Substitutions in a nanobody against a putative quinol monooxygenase

The target is a putative quinol monooxygenase from Microvirga: MATNGPGQSYGSVLPGAYSIVAQVRAKPGKEADLRAATLPLIDLVRGDPKNLVYFLQENRESPGHFIFYEVFATLEDFEAHNAMPYVQDWFSRLPDLADGGVEVLRMEILGV

The starting nanobody, numbered sequentially like the target and not by an antibody scheme: EVQLVESGGGLVQAGGSLRLSCVASGIGHSLEWMAWYRQPPGNERDWVATIIDKVTSEADSVKGRFTVSRDNAKNTLYLQMNSLEPEDTATYYCWDMLGNIWGQGTLVTVSS

Co-folded model of the target and the binder:
Amino acid sequence: MATNGPGQSYGSVLPGAYSIVAQVRAKPGKEADLRAATLPLIDLVRGDPKNLVYFLQENRESPGHFIFYEVFATLEDFEAHNAMPYVQDWFSRLPDLADGGVEVLRMEILGV
Amino acid sequence: EVQLVESGGGLVQAGGSLRLSCVASGIGHSLEWMAWYRQPPGNERDWVATIIDKVTSEADSVKGRFTVSRDNAKNTLYLQMNSLEPEDTATYYCWDMLGNIWGQGTLVTVSS
Repeated sequence: MATNGPGQSYGSVLPGAYSIVAQVRAKPGKEADLRAATLPLIDLVRGDPKNLVYFLQENRESPGHFIFYEVFATLEDFEAHNAMPYVQDWFSRLPDLADGGVEVLRMEILGV
Repeated sequence: EVQLVESGGGLVQAGGSLRLSCVASGIGHSLEWMAWYRQPPGNERDWVATIIDKVTSEADSVKGRFTVSRDNAKNTLYLQMNSLEPEDTATYYCWDMLGNIWGQGTLVTVSS
């Protein structure tokens, strides 16, 4: 399996790949806590080769507003990712840390 | 507008079974990213089970005893609870993770 620098596999992304744009927003006063709960996902997710691209982003204009940009080869790989214990643990913490749910856009990679 | 209504709670003896229902109503509702949580008396809300697309996961404390399932034709999420223990006593809530919508809860009391 090829890698594209630390934790990335851009060379494995094909047209039609299953991509996710997900958003979560911290409750007022929970911004640092949500950030601390979310940061460990970066290394855990990138350790799974099915996660072809994974970027955790924080909105420069809105601390505590996080956006995930993720790419998988297939829907089944995305489903397997969601079943991982560390992802389930993160979901379980959201009611106490996040304002609102997880907004998810399910995307198709059109070009590479 | 989406609403979630739980039902099926009640008093049950230890070792017994209950099936909880969470009925969704409203235009555009999807049961694809759903969870069950519970709040024991005087305690914080605990994760119980999640169904995301076709994948289910359960908390270790209920694994093998509780099963989450979905019937899209009835817009209903289920929690089958078997081998109930007094520690399962709680108000049970369903949560639509994408819409950030919670039900009002249904009380389950397990007596010894």

All structures and binding effects here are computed estimates that only experiments could confirm.

1. In the binder's CDR3, Asn100 rests against the target's loop residues Gly100 and Gly101. Is predicted binding preserved, improved or reduced following p.Asn100Gly? Improved, and this variant becomes the parent, the design on which the next trials build. The new glycine only grazes that loop. Elsewhere, binder Trp95 gains contact with target Leu94, while binder Trp47 leaves target Gln88. Removing the side chain may relieve crowding or let CDR3 bend more comfortably.

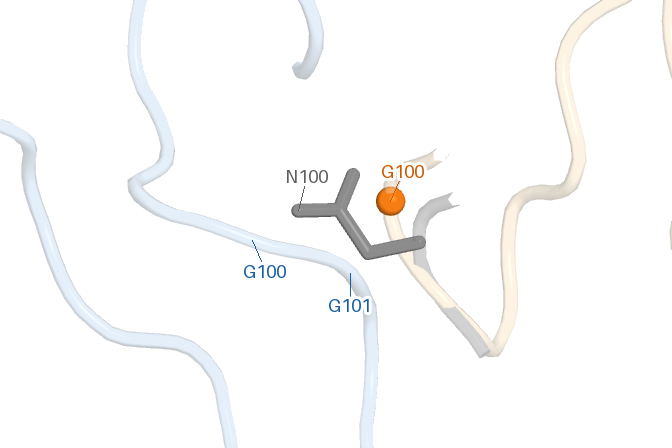
Close-up of p.Asn100Gly by target Gly100 and Gly101, with the old side chain gray, the new one orange and target residues blue. Dashes in these pictures mark polar contacts in a single prediction; some don't hold up in repeat predictions, and the text doesn't count them.

2. The binder's CDR3 residue Met97 lies against target Phe91 and makes a backbone-to-backbone hydrogen bond with target Val102. How does p.Met97Ile alter recognition of the target? Predicted recognition is essentially unchanged, so the parent stays. Isoleucine keeps both interactions, probably because it is also hydrophobic and the hydrogen bond needs no particular side chain.

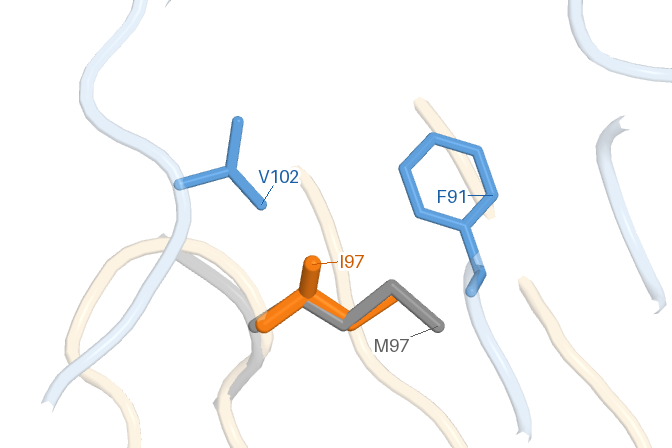
The site of p.Met97Ile, with target Phe91 and Val102.

3. In the binder's CDR2, Asp53 forms a salt bridge with Arg106 on a target strand, but also sits near the target's like-charged Glu79. Does p.Asp53Asn cost us anything? Yes, predicted binding weakens, and Asp53 stays. Asparagine touches Glu79 without the charge repulsion but gives up the salt bridge, which seems to be worth more than that relief.

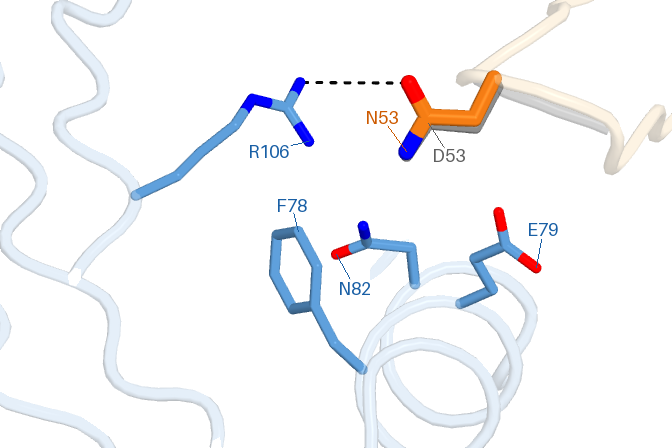
The site of p.Asp53Asn, with target Phe78, Glu79, Asn82 and Arg106.

4. Binder Ser57, in CDR2, contacts the target's helical Gln88, and binder Gly100 skims the target's glycine pair. Claim: p.Ser57Arg with p.Gly100Arg makes a better binder than the parent. Agree or disagree? Disagree; it is predicted to bind far worse and is dropped. Arg57 keeps Gln88, hydrogen-bonds to the backbone of target Pro85 and forms a salt bridge with target Asp89. Arg100 touches target Gly101 and pairs with Glu103, but nears the target's positive Arg25. Binder Arg45 also loses its salt bridge to target Asp96. Bulk and repulsion may outweigh the new bonds, though neither substitution can be blamed alone.

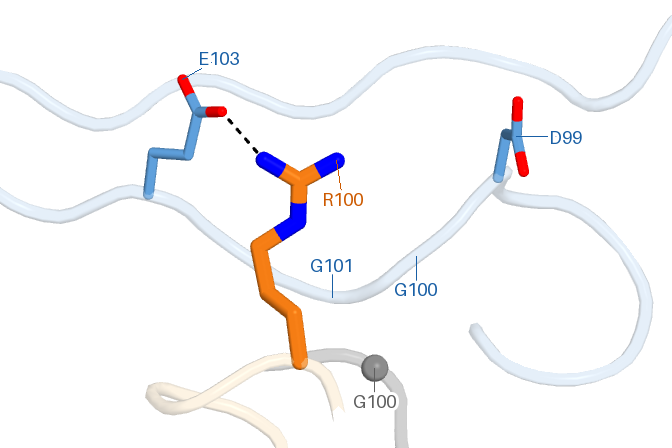
Close-up of p.Gly100Arg beside target Asp99, Gly100, Gly101 and Glu103.

5. The binder's CDR3 residue Trp95 leans on Leu94 and Pro95 of a target helix. With p.Trp95Ile, would the binder hold on more firmly? No, far less firmly by prediction, and the parent stands. The variant cannot be placed reliably on the target, so its contacts are unknown. A short, branched side chain may be unable to replace a broad aromatic face.

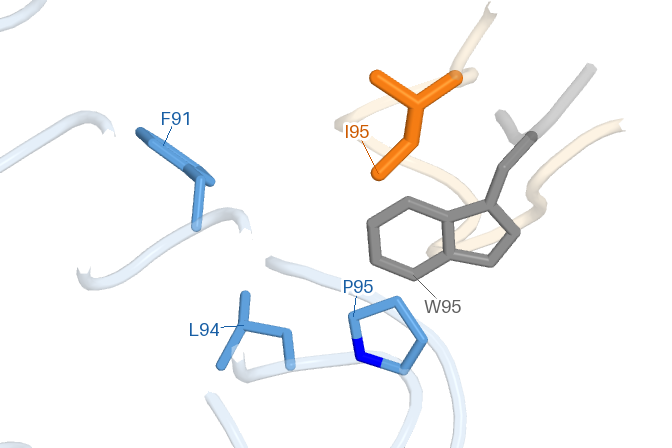
The site of p.Trp95Ile, with target Phe91, Leu94 and Pro95.

6. Return to binder Asp53, paired with target Arg106 and close to Glu79. Is binding preserved, improved or reduced following p.Asp53Tyr? Reduced, in the prediction, so aspartate remains. Tyrosine lies against both target residues and hydrogen-bonds to Arg106. As with asparagine, neutral contacts seem a poor exchange for the negative charge.

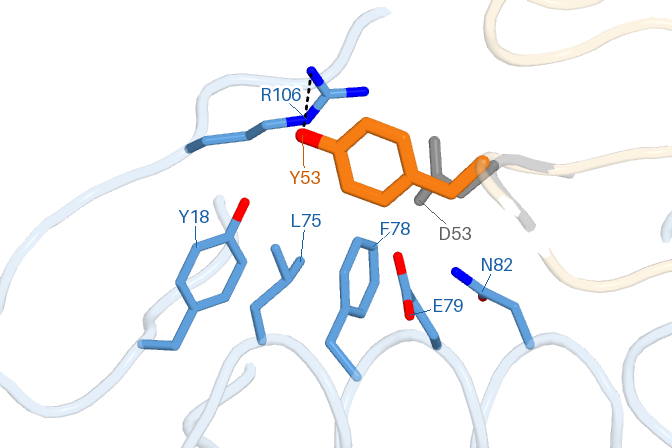
Close-up of p.Asp53Tyr among target residues including Phe78, Glu79, Asn82 and Arg106.

7. In the binder's CDR1, Glu32 also forms a salt bridge with target Arg106, while binder Met97 meets target Phe91 and the Val102 backbone. How do p.Glu32Asp and p.Met97Ile together alter recognition? It is computed to be about the same, and neither is kept. Asp32 finds no stable partner, and binder Arg45 loses its bridge to target Asp96. Ile97 keeps methionine's interactions and also nestles against Val102. Either the lost bridges matter little or the added packing offsets them.

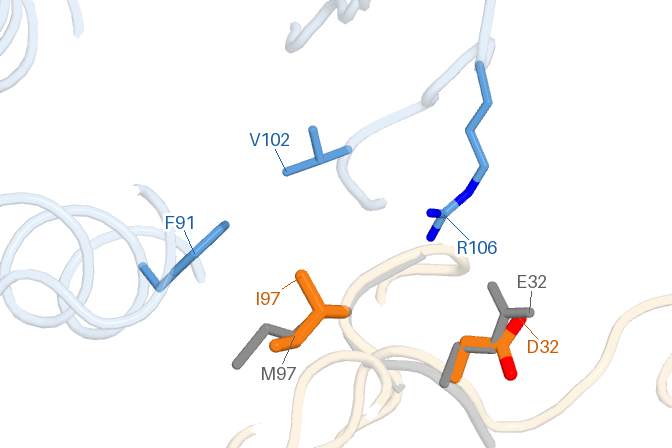
The sites of p.Glu32Asp and p.Met97Ile, with target Phe91, Val102 and Arg106.

8. Binder Gly99, in CDR3, only brushes target Gly101. Does p.Gly99Lys cost us anything? No; predicted binding holds without improving, so the parent stays. Lysine makes only glancing contact with target Gly100 and Gly101, and its long side chain probably points into solvent.

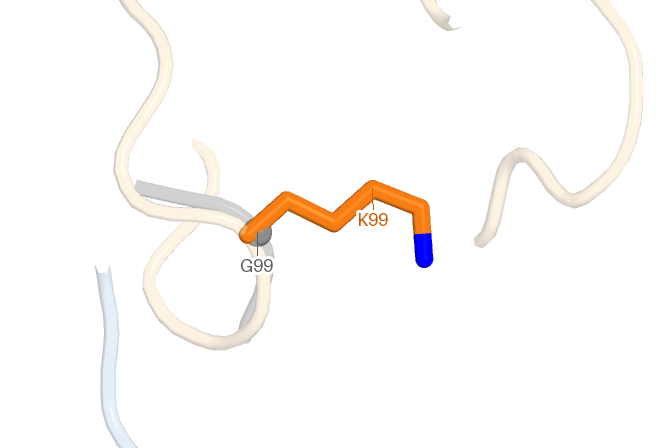
Close-up of p.Gly99Lys, with no target residue near enough to draw.

9. Binder Gly99 and Gly100 both sit at the fringe of the target's glycine loop. Claim: p.Gly99Arg with p.Gly100Asn beats the parent. Agree or disagree? Disagree; predicted binding is far worse, and both glycines stay. No dependable bound arrangement emerges. Restoring Asn100 undoes the first trial's gain, and losing both glycines may further restrict CDR3, although this trial cannot separate the effects.

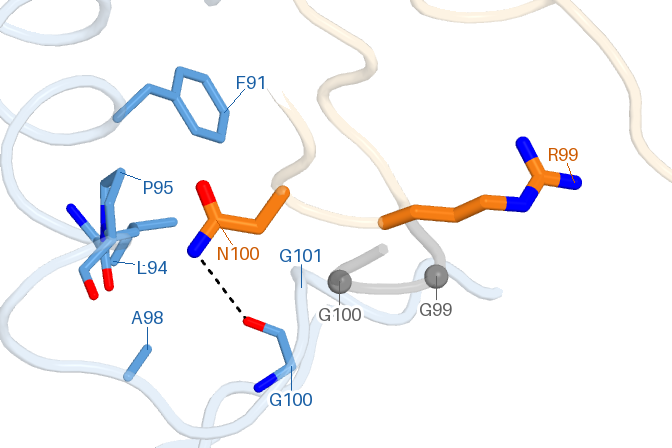
The sites of p.Gly99Arg and p.Gly100Asn, with target residues including Leu94, Pro95, Gly100 and Gly101.

10. Consider again binder Trp95, against target Leu94 and Pro95. Would p.Trp95Tyr give a firmer hold? No, the modelled hold is about as firm as before, and tryptophan is retained. Tyrosine loses Leu94 but still covers Pro95. Set beside the isoleucine result, this suggests that an aromatic ring is what counts, as such rings stack well on proline.

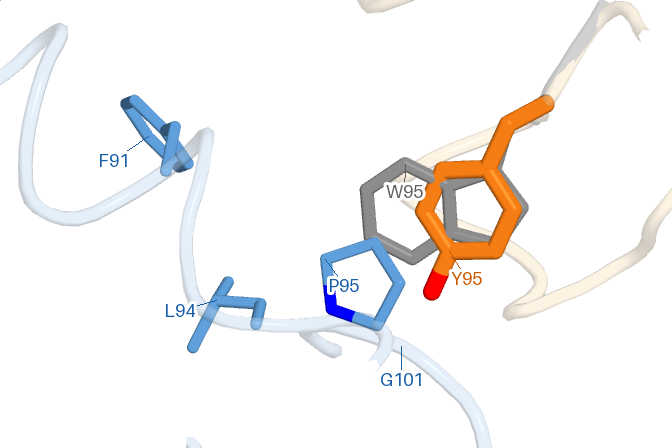
Close-up of p.Trp95Tyr with target Phe91, Leu94, Pro95 and Gly101.

11. The binder's CDR2 residue Ile52 sits against the target's helical Asn82 and Phe91, and binder Gly100 just reaches the glycine loop. Is binding preserved, improved or reduced following p.Ile52Leu with p.Gly100Leu? Predicted binding is reduced, and the pair is discarded. Leu52 keeps Asn82 but trades Phe91 for Glu79, while Leu100 meets target Leu94 and Gly101.

The whole binder shifts: its Trp33 gains target Asn82, and its Arg45 loses target Asp96. Binder Tyr37 leaves target Pro95 for Ser92, and its hydrogen bond moves from the backbone of Ser92 to that of Gln88. Either leucine, or both, may be forcing a poorer fit.

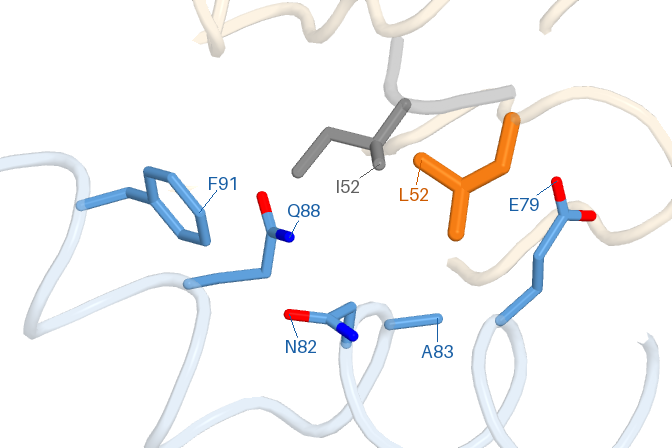
The site of p.Ile52Leu, with target Glu79, Asn82, Ala83, Gln88 and Phe91.

12. Binder Gly99 has only its faint contact with target Gly101. How does p.Gly99Arg alone alter recognition? Predicted recognition is much the same, and the parent is kept. Like lysine, arginine merely skirts target Gly100 and Gly101. The large loss in trial 9 therefore probably comes from Asn100 or from the combination.

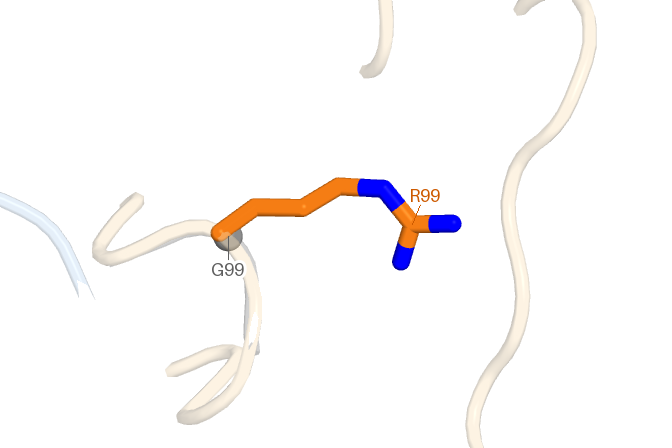
Close-up of p.Gly99Arg, with no target residue within drawing range.

13. In the binder's CDR2, Lys54 scarcely reaches target Glu79, and Ser57 contacts target Gln88. Does p.Lys54Arg with p.Ser57Ala cost us anything? No, it gains predicted binding and becomes the new parent, carrying Gly100 with it. Arg54 lies along Glu79 and forms a salt bridge with it, while Ala57 keeps the Gln88 contact. Arginine's broad charged tip suits a carboxylate and is a plausible source of the gain, but neither substitution is tested alone.

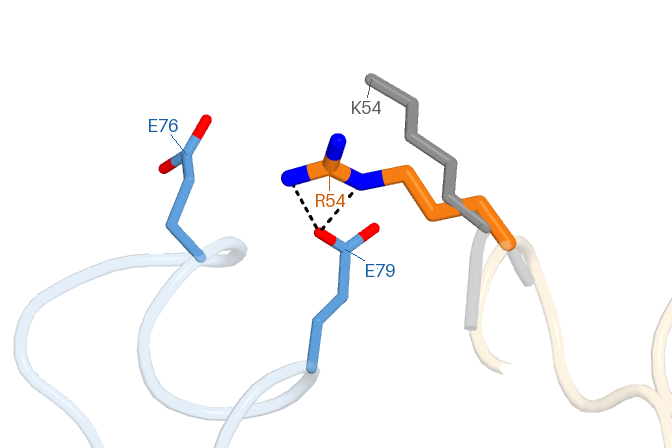
Close-up of p.Lys54Arg with target Glu76 and Glu79.

14. Binder Arg54 now pairs with target Glu79, and binder Ala57 touches target Gln88. Claim: p.Arg54Ser with p.Ala57Ser binds better than the parent. Agree or disagree? Disagree; it is predicted to bind far worse and is set aside. Ser54 offers Glu79 a hydrogen bond in place of the packing and salt bridge, and Ser57 still touches Gln88. Losing the positive charge beside an acidic helix is a likely cause, though position 57 may contribute.

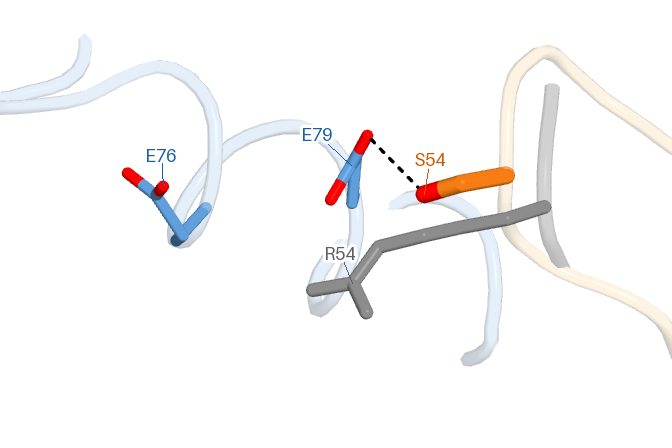
The site of p.Arg54Ser, with target Glu76 and Glu79.

15. Binder Glu32 still forms its salt bridge with target Arg106. Would p.Glu32Asp alone make the hold firmer? No, it is expected to be about as firm as before, and glutamate stays. The shorter aspartate keeps no lasting contact with the target. This bridge appears dispensable, perhaps because binder Asp53 already engages Arg106.

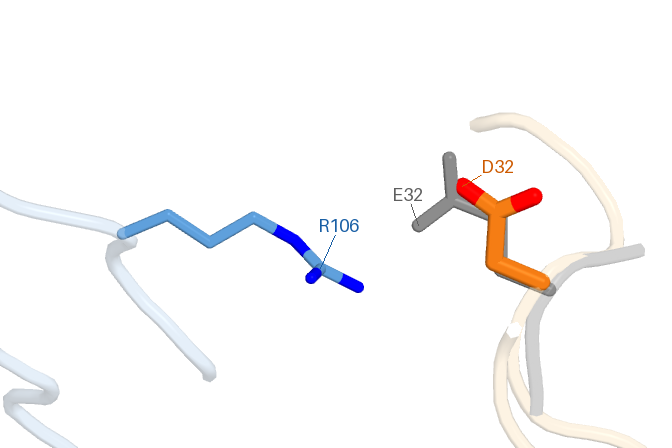
Close-up of p.Glu32Asp with target Arg106.

16. Binder Gly100 lightly touches the target's Gly100 and Gly101. Is binding preserved, improved or reduced following p.Gly100Lys? Reduced, by prediction, so glycine remains. Lysine presses on target Gly100, and across the interface binder Ile52 loses target Asn82. A side chain here may nudge the binder out of place, which fits the poorer showing of every variant that has one.

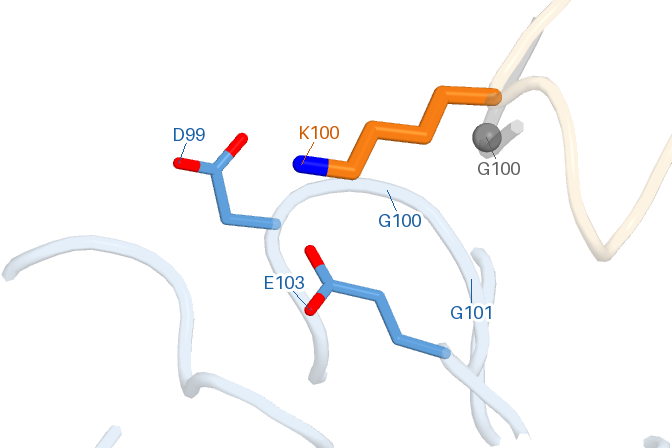
The site of p.Gly100Lys, with target Asp99, Gly100, Gly101 and Glu103.

17. Binder Ile52 lies against target Asn82 and Phe91. How does p.Ile52His alter recognition? Predicted recognition worsens greatly, and isoleucine is retained. Histidine keeps both contacts and adds a hydrogen bond to target Gln88, so the contacts do not explain the loss. A polar ring may be costly to bury beside Phe91, or simply the wrong shape.

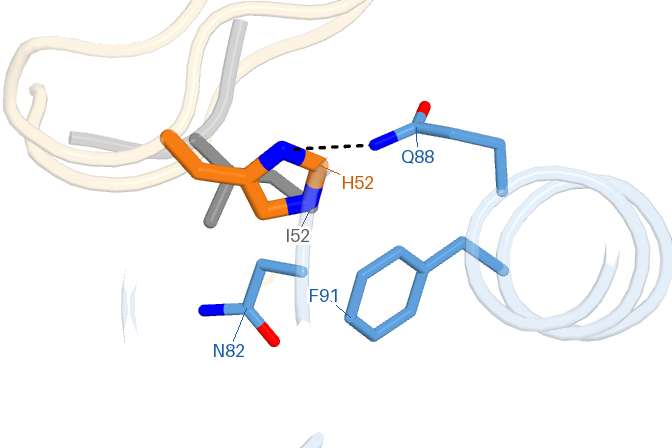
Close-up of p.Ile52His with target Asn82, Gln88 and Phe91.

The best design overall is that of trial 13, carrying p.Lys54Arg, p.Ser57Ala and p.Asn100Gly. It is predicted to bind far better than the starting nanobody, with a confidently modelled interface.

Its sequence is: EVQLVESGGGLVQAGGSLRLSCVASGIGHSLEWMAWYRQPPGNERDWVATIIDRVTAEADSVKGRFTVSRDNAKNTLYLQMNSLEPEDTATYYCWDMLGGIWGQGTLVTVSS

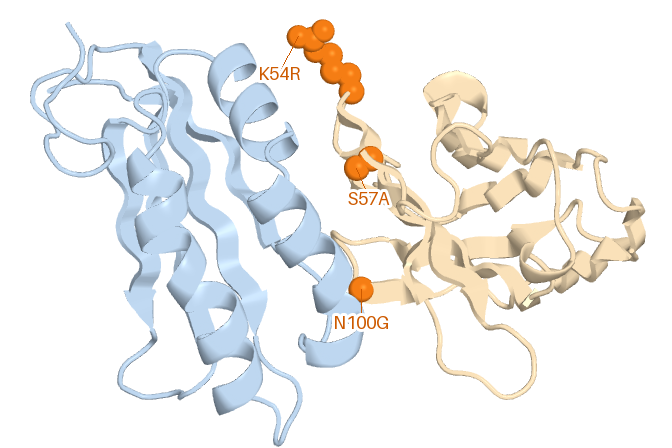
The final complex, with the target pale blue, the binder pale orange and the side chains that differ from the start as orange spheres.

The predictions favor a hydrophobic center with matched charges at its edge. An aromatic residue at binder position 95 covers target Pro95, while Ile52 and methionine or isoleucine at 97 meet target Phe91. Binder Trp33, never varied, spans the target's Phe78, Phe91, Val102 and Val104. At the edge, the favored arrangement is a negative Asp53 facing target Arg106 and a positive Arg54 facing target Glu79, the latter tested together with a small Ala57 against target Gln88. Binder position 100 does best as glycine, whereas 99 accepts long basic side chains and 32 can spare its salt bridge.

The predictions argue against neutral replacements at binder position 53, histidine at 52, isoleucine at 95 and side chains at 100. They also caution against adding polar bonds at the expense of fit, since several variants gain such bonds and still fare worse.